Designing a minibinder against a DUF192 protein

A phenylalanine on a short helix is the most distinctive residue of this site, with side chains from several binder helices gathered around its ring. It belongs to the target, a DUF192 domain-containing protein from the Terrabacteria group, and its partner is an 84-residue helical minibinder. All structures here are computed, and every verdict on binding comes from a prediction, not a measurement.

Target sequence: MARPRAVHERTGKVLAEELEVPRTIFGRGIGLMFRRELEPGRGMWINPCEGGSITMVFMRFAIDAVFLDRNERVKKVYTRLPPWWGVVWFVWGAQSVLELPAGSTADMDLQAGDQIRIA

Starting binder sequence: NLELSFDEMREIARRFGEALRTGDHDELKRLYNRLMGLDPDDDNDFIDLYGPDGIEAIYAMLSPYAFNPEARARFEAFISRFAN

Here is the predicted structure of the unmutated complex.
């Protein structure tokens, strides 16, 4: 199965060329923990993420996080969440999250309500 | 269903430990893909992505999850709230 890409519809800019989509409870819980790095153009789509929360515990690098509602529209963007101590407590209405290399959302002008195409 | 049964998790944990002990990197990659629910043919550089310390950390998280139903339930309750 090909890894999906994520495109910001309003600007046509690519957030990720290849997303990993972990489909087990264990896989979504581990996420990107323990990895050495995340290459530019890569990322992880954690779906569901119904708590709308992130912990950076066991993370070795910073990330940008794009929280999405059930229609994959942007709810909230967090930039450069630091390894270990970064945390997002609650994003109302979030259904999933894109976890991307830090800097991936730079120059994207992501706004709440913007459509993300994941395919 | 892509979710793993308790029995499947225990078998994966056993095979993971064996592969670590024998250095069977191809088996570790296959087990990782199954464990995460990724494409079985996903060309991940699992060993390079994690290094030896990362691989051992994954096994340390997997072992109690696989062999203790109460630990599994607590972990799953935790991850329903937090990603990563």
């Amino acid at each position: 199965m090909a890894r999906p890409r994520a495109v910001h519809e309003r600007t046509g800019k690519v957030l990720a060329e290849e997303l990993e989509v972990p489909r087990t409870i264990f896989g979504r819980g581990i996420g990107l923990m323990f990895r050495r790095e995340l290459e530019p153009g890569r990322g992880m789509w954690i779906n569901p993420c119904e708590g709308g929360s992130i912990t950076m515990v066991f993370m070795r690098f910073a990330i940008d996080a794009v929280f999405l509602d059930r229609n994959e529209r942007v709810k909230k963007v967090y930039t450069r969440l630091p390894p270990w101590w970064g945390v997002v407590w609650f994003v109302w209405g979030a259904q999933s999250v894109l976890e991307l290399p830090a800097g991936s959302t730079a120059d994207m002008d992501l706004q709440a309500g913007d459509q993300i195409r994941i395919a | 269903n892509l979710e793993l049964s308790f029995d499947e998790m225990r078998e994966i944990a056993r095979r993971f430990g064996e592969a670590l002990r024998t250095g069977d990197h191809d088996e570790l990659k296959r087990l990782y893909n199954r464990l995460m629910g990724l494409d079985p043919d996903d060309d991940n550089d699992f060993i390079d992505l994690y290094g030896p310390d990362g691989i051992e950390a994954i096994y340390a998280m997997l072992s109690p999850y696989a062999f203790n139903p109460e630990a599994r339930a607590r972990f799953e309750a935790f991850i329903s709230r937090f990603a990563n």

That phenylalanine is target Phe26, surrounded in the starting model by binder Met9, Leu35, Met61, Leu62, Tyr65 and Phe75. Target Ile25, Ile30 and Phe34 extend the nonpolar surface, and arginines border it. The binder's C-terminal tail lies along a target loop at Ser53 to Thr55. Each trial makes one replacement in the parent sequence, meaning the best design so far, and is judged against it.

Trial 1. Changing alanine 83 to aspartate, in the binder's tail, makes the modelled interface deteriorate. Ala83 rests against target Ile46 while its backbone hydrogen-bonds to the backbones of target Ser53 and Thr55. Aspartate holds none of these contacts, and binder Phe82 also leaves target Trp89. A larger, charged side chain probably fits poorly where the two chains run so close. Alanine stays.

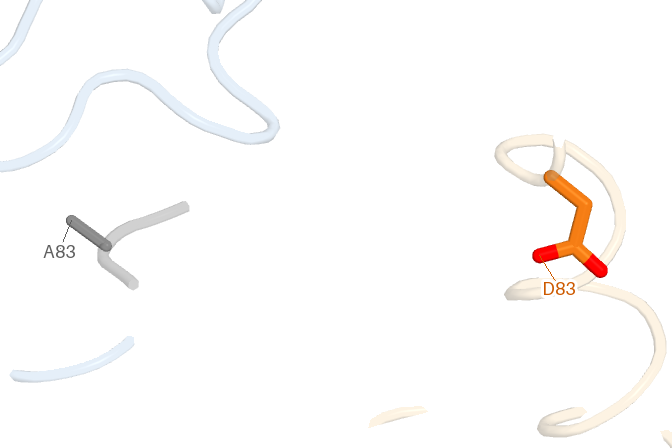
Alanine 83 to aspartate, with the old binder overlaid on the new pose, the old side chain gray and the new one orange; target residues, blue in close-ups, are too distant to appear here. Throughout, dashed lines are the polar contacts of just the one model drawn; a bond that most other predictions lack is treated as absent in the text.

Trial 2. With leucine 4 changed to asparagine in the N-terminal loop, the design is expected to be a weaker binder. Leu4 only grazes target Thr24, and asparagine makes no lasting contact. Although binder Leu38 gains packing against target Pro22, binder Leu2 loses target Arg23, and binder Glu3 loses its packing and hydrogen bond with target Ile25. The leucine, which is retained, may help to position its neighbours.

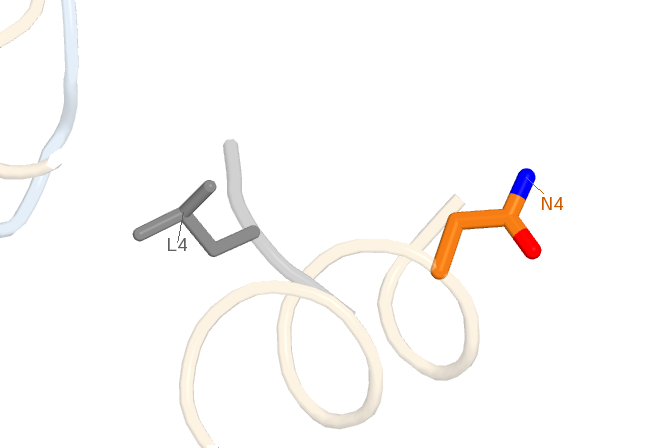
Leucine 4 to asparagine, with the old binder overlaid on the new pose and no target residue near enough to draw.

Trial 3. The modelled interface deteriorates on changing alanine 83 to methionine. The packing against target Ile46 and the backbone pairing disappear, binder Phe82 parts from target Ser53 and Trp89, and binder Glu76 parts from target Ile25. Because nonpolar methionine disturbs the tail much as aspartate does, size looks a likelier cause than charge alone. The parent sequence stands.

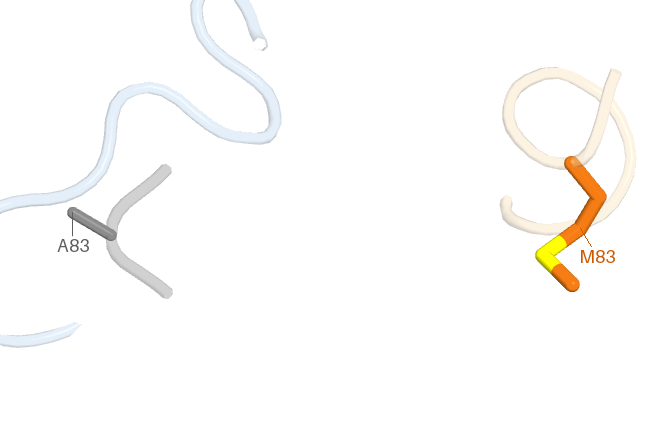
Alanine 83 to methionine, with the old binder superimposed on the new pose and no target residue within drawing range.

Trial 4. Changing phenylalanine 82 to asparagine, also in the tail, leaves the modelled interface about level. The ring lies across target Ser53, Ile54, Thr55 and Trp89, whereas asparagine merely brushes Ser53 and Ile54. The contacts do not explain why so much packing can go at so little cost. With no advantage to the replacement, Phe82 remains.

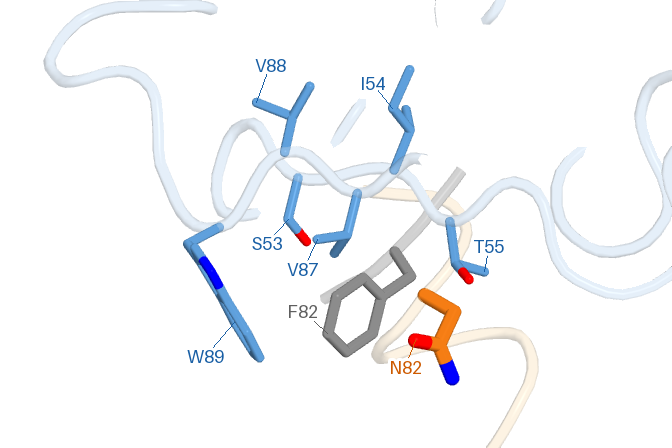
Phenylalanine 82 to asparagine, with target Ser53, Ile54, Thr55 and Trp89.

Trial 5. Changing leucine 35 to proline in the binder's second helix gives what is expected to be a far weaker binder. Leu35 packs against target Phe26 and hydrogen-bonds through its backbone to target Thr24. With proline, the binder cannot be placed reliably, so there are no new contacts to interpret. Proline lacks both leucine's reach and a backbone amide hydrogen, so it may spoil the packing and the helix together. It is not kept.

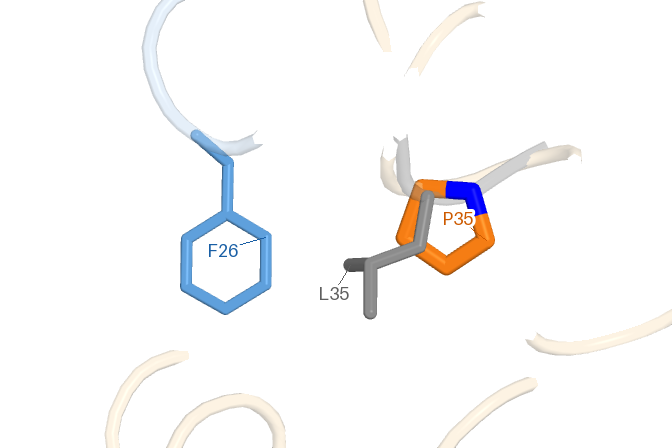
Leucine 35 to proline, beside target Phe26.

Trial 6. A loop replacement, aspartate 43 to threonine, causes the modelled interface to deteriorate. Asp43 has no persistent contact with the target. Threonine lightly touches target Arg3, and binder Ile58 gains packing against target Phe34, so the contacts do not account for the decline. Losing a negative charge near an arginine-rich surface is one possible cause. Aspartate stays.

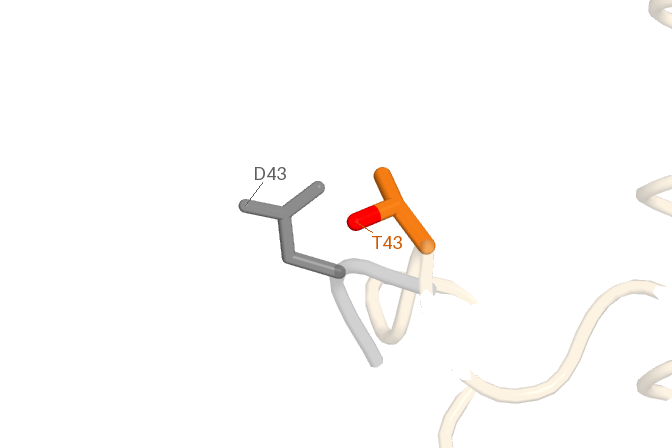
Aspartate 43 to threonine, with no target residue close enough to show.

Trial 7. Changing glutamate 3 to arginine in the N-terminal loop is expected to make a weaker binder. Glutamate forms a salt bridge with target Arg28, hydrogen-bonds to the backbone of target Ile25, and packs against that residue and target Thr24. Arginine keeps only the Ile25 packing, although binder Leu2 picks up Thr24 and a backbone bond to Ile25. A positive charge probably suits the neighbourhood of Arg28 poorly, and the parent sequence keeps Glu3.

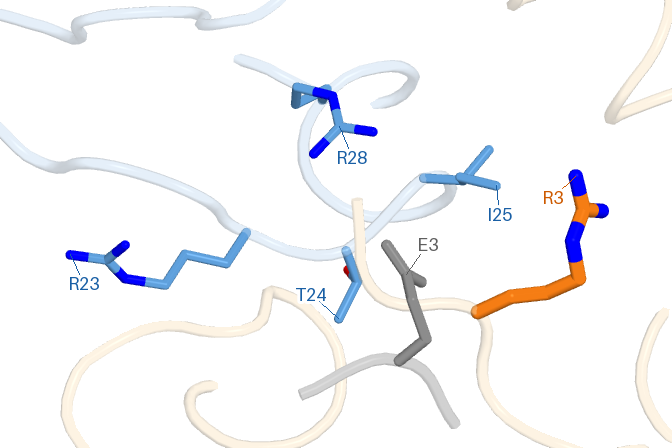
Glutamate 3 to arginine, with target Arg23, Thr24, Ile25 and Arg28.

Trial 8. On changing arginine 81 to threonine, at the end of the fifth helix, the modelled interface improves. Arg81 hydrogen-bonds to target Ser53 through its backbone, which makes no direct use of its long, charged side chain. Threonine instead packs against target Phe90. Its compact shape and methyl group plausibly suit that aromatic surface. Thr81 enters the parent sequence.

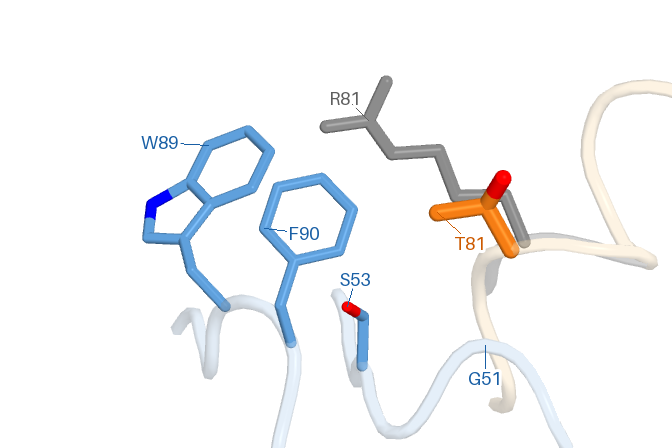
Arginine 81 to threonine, with target Gly51, Ser53, Trp89 and Phe90.

Trial 9. With asparagine 1 changed to tyrosine at the binder's N-terminus, the modelled interface deteriorates. Asparagine skims target Arg23, Arg28, Asn47 and Pro48, while tyrosine skims only the arginines. Binder Glu3 also loses its hydrogen bond to the backbone of target Ile25. The ring seems to unsettle the loop without finding a firm seat of its own, and it is not carried forward.

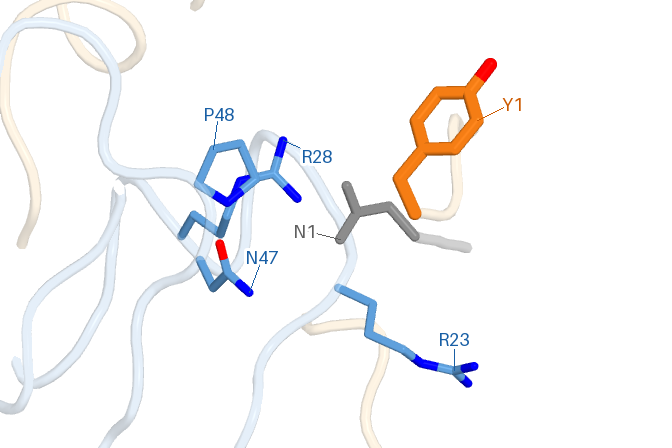
Asparagine 1 to tyrosine, near target Arg23, Arg28, Asn47 and Pro48.

Trial 10. A weaker binder is expected from changing aspartate 42 to glutamate, in the loop after the second helix. Both acids form a salt bridge with target Arg3, so the contacts leave the difference unexplained. Glutamate's extra methylene may make the same bridge more costly to hold in place. Asp42 is retained.

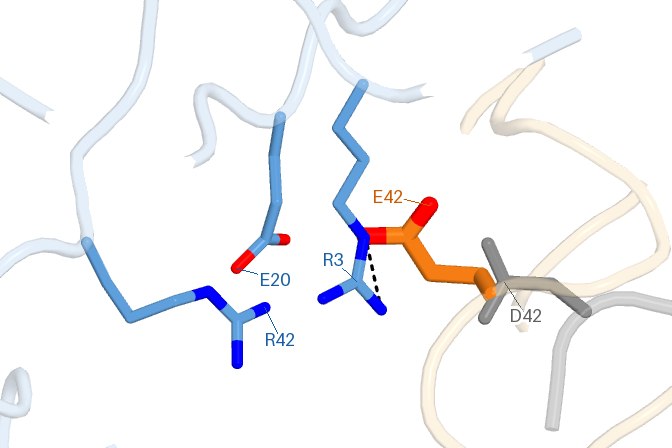
Aspartate 42 to glutamate, with the target's Arg3, Glu20 and Arg42.

Trial 11. Changing isoleucine 79 to alanine in the fifth helix is expected to make a stronger binder. Isoleucine presses against target Ile25 and Gly29, which alanine hardly reaches, but binder Phe75 now gains packing against target Ile30. One reading is that removing a branched side chain lets the helix settle more comfortably against the target. Ala79 joins Thr81 in the parent sequence.

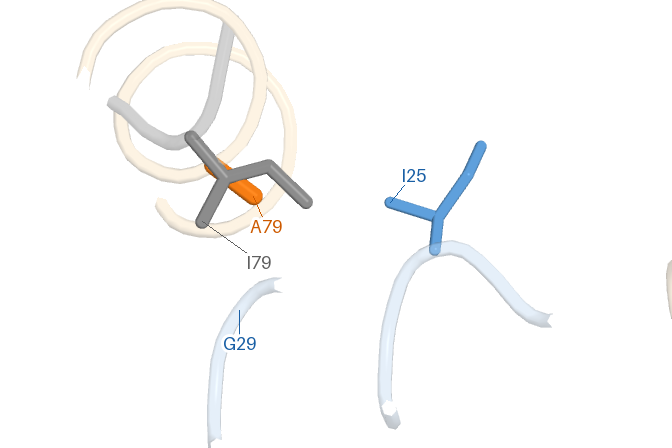
Isoleucine 79 to alanine, with target Ile25 and Gly29.

Trial 12. Back in the tail, changing alanine 83 to asparagine makes the modelled interface deteriorate sharply. Asparagine keeps the packing against target Ile46 and the backbone pairing with target Thr55, reaches target Cys49, and bonds to the backbone of target Ser53 through its side chain instead of its main chain. Binder Glu3 also gains target Thr24. These contacts hardly explain so large a decline, but every replacement tried here is bigger than alanine, which suggests limited room. Ala83 stays.

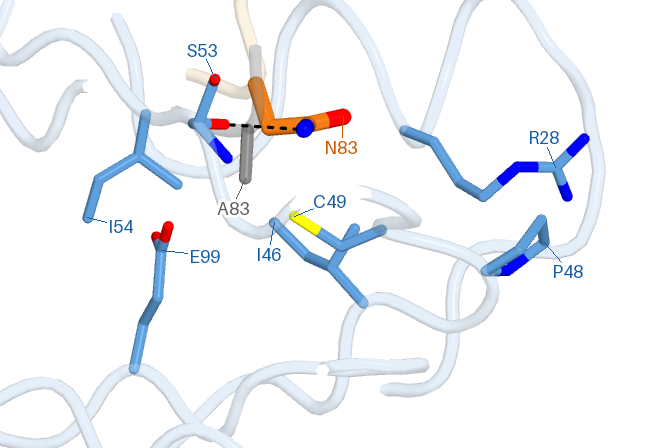
Alanine 83 to asparagine, among target residues including Ile46, Cys49, Ser53 and Ile54.

Trial 13. With asparagine 84 changed to lysine at the C-terminus, the design is expected to be a much weaker binder. In the parent sequence, Asn84 hydrogen-bonds to the backbone of target Gly29, pairs its own backbone with that of target Leu32, and rests on target Met33. Lysine finds no stable partner, while binder Phe75 loses target Gly29 and Ile30 and binder Glu76 loses target Ile25. The short amide, which is kept, appears to fasten both the tail and the helix before it.

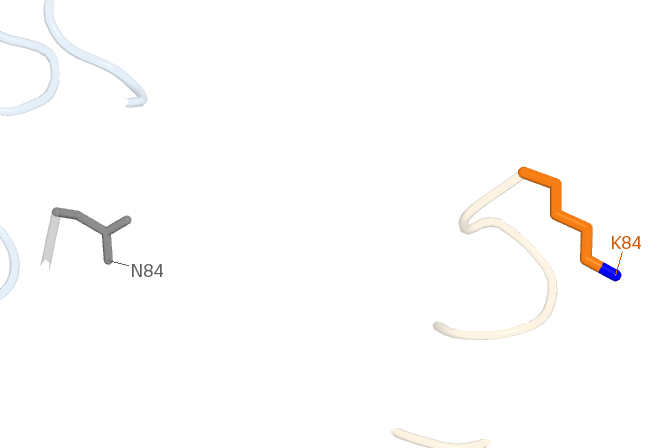
Asparagine 84 to lysine, with the old binder overlaid on the new pose and no target residue near enough to appear.

Trial 14. The modelled interface deteriorates greatly on changing methionine 61 to glutamate in the fourth helix. Methionine lies among target Phe26, Ile30 and Phe34, and glutamate keeps only Phe34. Binder Leu62 and Phe75 also lose Phe26, and Phe75 loses target Gly29, although binder Glu3 gains target Thr24. The likely problem is a carboxylate giving up water in a nonpolar patch that offers nothing in return. Met61 remains.

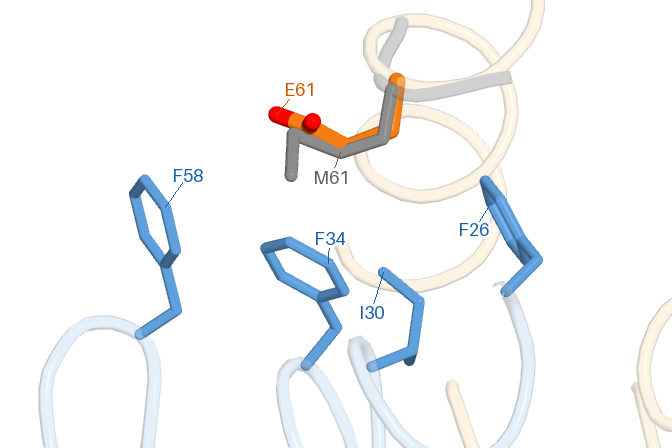
Methionine 61 to glutamate, with target Phe26, Ile30, Phe34 and Phe58.

Trial 15. Changing glycine 37 to proline, just past the second helix, is expected to give a far weaker binder. Glycine lightly touches target Val21, Arg23 and Thr24, and proline packs against Arg23. Binder Met36 loses its backbone pairing with Arg23 and trades target Ile30 for Pro22 and Gly31. Binder Tyr32 loses its hydrogen bond to target Arg35, while binder Glu3 gains Thr24. Glycine probably permits a turn that rigid proline cannot follow, and it stays.

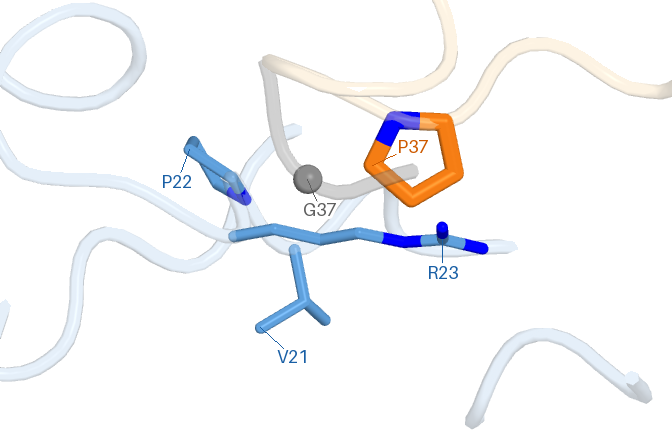
Glycine 37 to proline, with the old binder overlaid on the new pose beside target Val21, Pro22 and Arg23.

Trial 16. In the same loop, changing leucine 38 to tyrosine improves the modelled interface. Leucine only grazes target Glu20, Val21 and Pro22, whereas tyrosine packs against them all and hydrogen-bonds to Glu20. A longer, hydroxyl-tipped side chain seems well matched to this partly polar edge. Elsewhere, binder Glu3, Leu49 and Ile58 gain packing against target Thr24, Arg35 and Phe34 respectively, while binder Met36 and Asp39 stop packing against target Ile30 and Met1. Tyr38 enters the parent sequence.

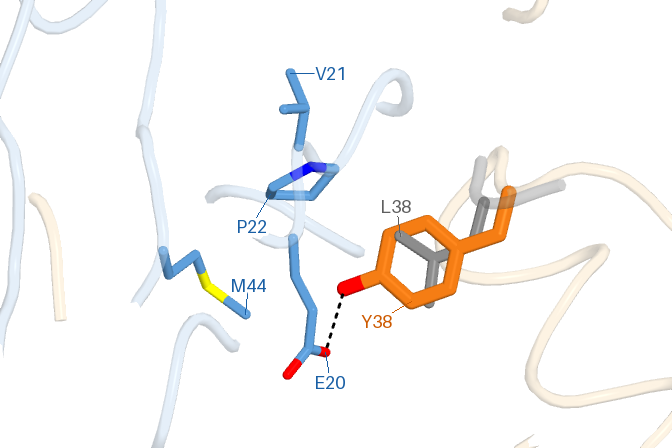
Leucine 38 to tyrosine, with target Glu20, Val21, Pro22 and Met44.

Trial 17. Changing leucine 35 to arginine in the second helix makes the modelled interface deteriorate severely. Arginine preserves the backbone hydrogen bond to target Thr24 and still meets target Phe26, but the binder shifts. Binder Tyr65 and Phe75 come away from Phe26, and binder Asp48 loses its backbone bond to target Arg36. Together with the proline result, this suggests a need for a side chain that is both nonpolar and comfortable in a helix. Leu35 is kept.

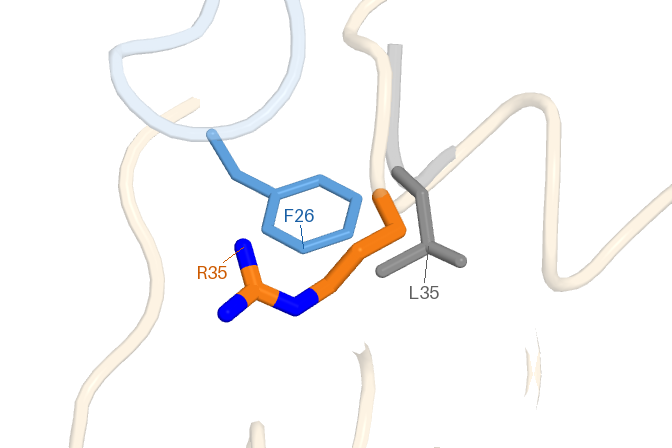
Leucine 35 to arginine, beside target Phe26.

The best design of the series combines leucine 38 to tyrosine, isoleucine 79 to alanine and arginine 81 to threonine. It is expected to be a far stronger binder than the starting design, and its interface is predicted with confidence.

Final binder sequence: NLELSFDEMREIARRFGEALRTGDHDELKRLYNRLMGYDPDDDNDFIDLYGPDGIEAIYAMLSPYAFNPEARARFEAFASTFAN

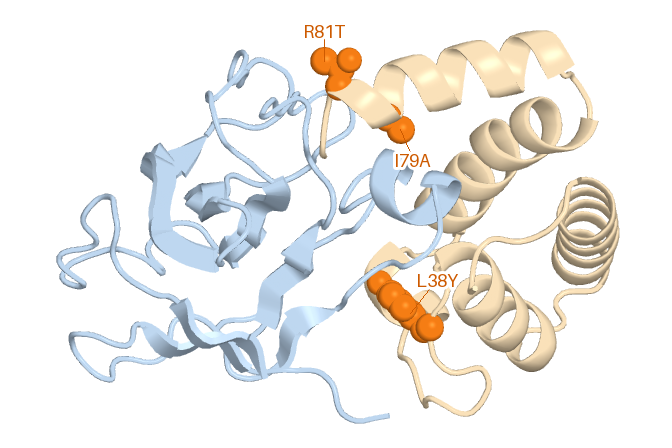
The whole final complex, with the target pale blue, the binder pale orange and the side chains that differ from the start as orange spheres.

The predictions favor a nonpolar core over target Phe26, Ile30 and Phe34, built from binder Leu35 and Met61 alongside Tyr50, Ala57, Ile58, Leu62, Tyr65 and Phe75. At the rim they favor a tyrosine at binder position 38 that reaches target Glu20, and acidic Glu3, Asp42 and Asp43 on a binder facing many arginines. The fifth helix does better with compact side chains, alanine at 79 and threonine at 81. In the tail, the models prefer a small Ala83 and the short amide of Asn84, both bonded to the target's backbone, while position 82 tolerates losing its ring.

The predictions argue against charge at binder positions 35 and 61, proline at 35 or 37, positive residues at 3 or 84, and extra bulk at 83. They also favor keeping binder Asn1, Leu4 and Gly37, which make little contact themselves but appear to hold their neighbours in place against the target.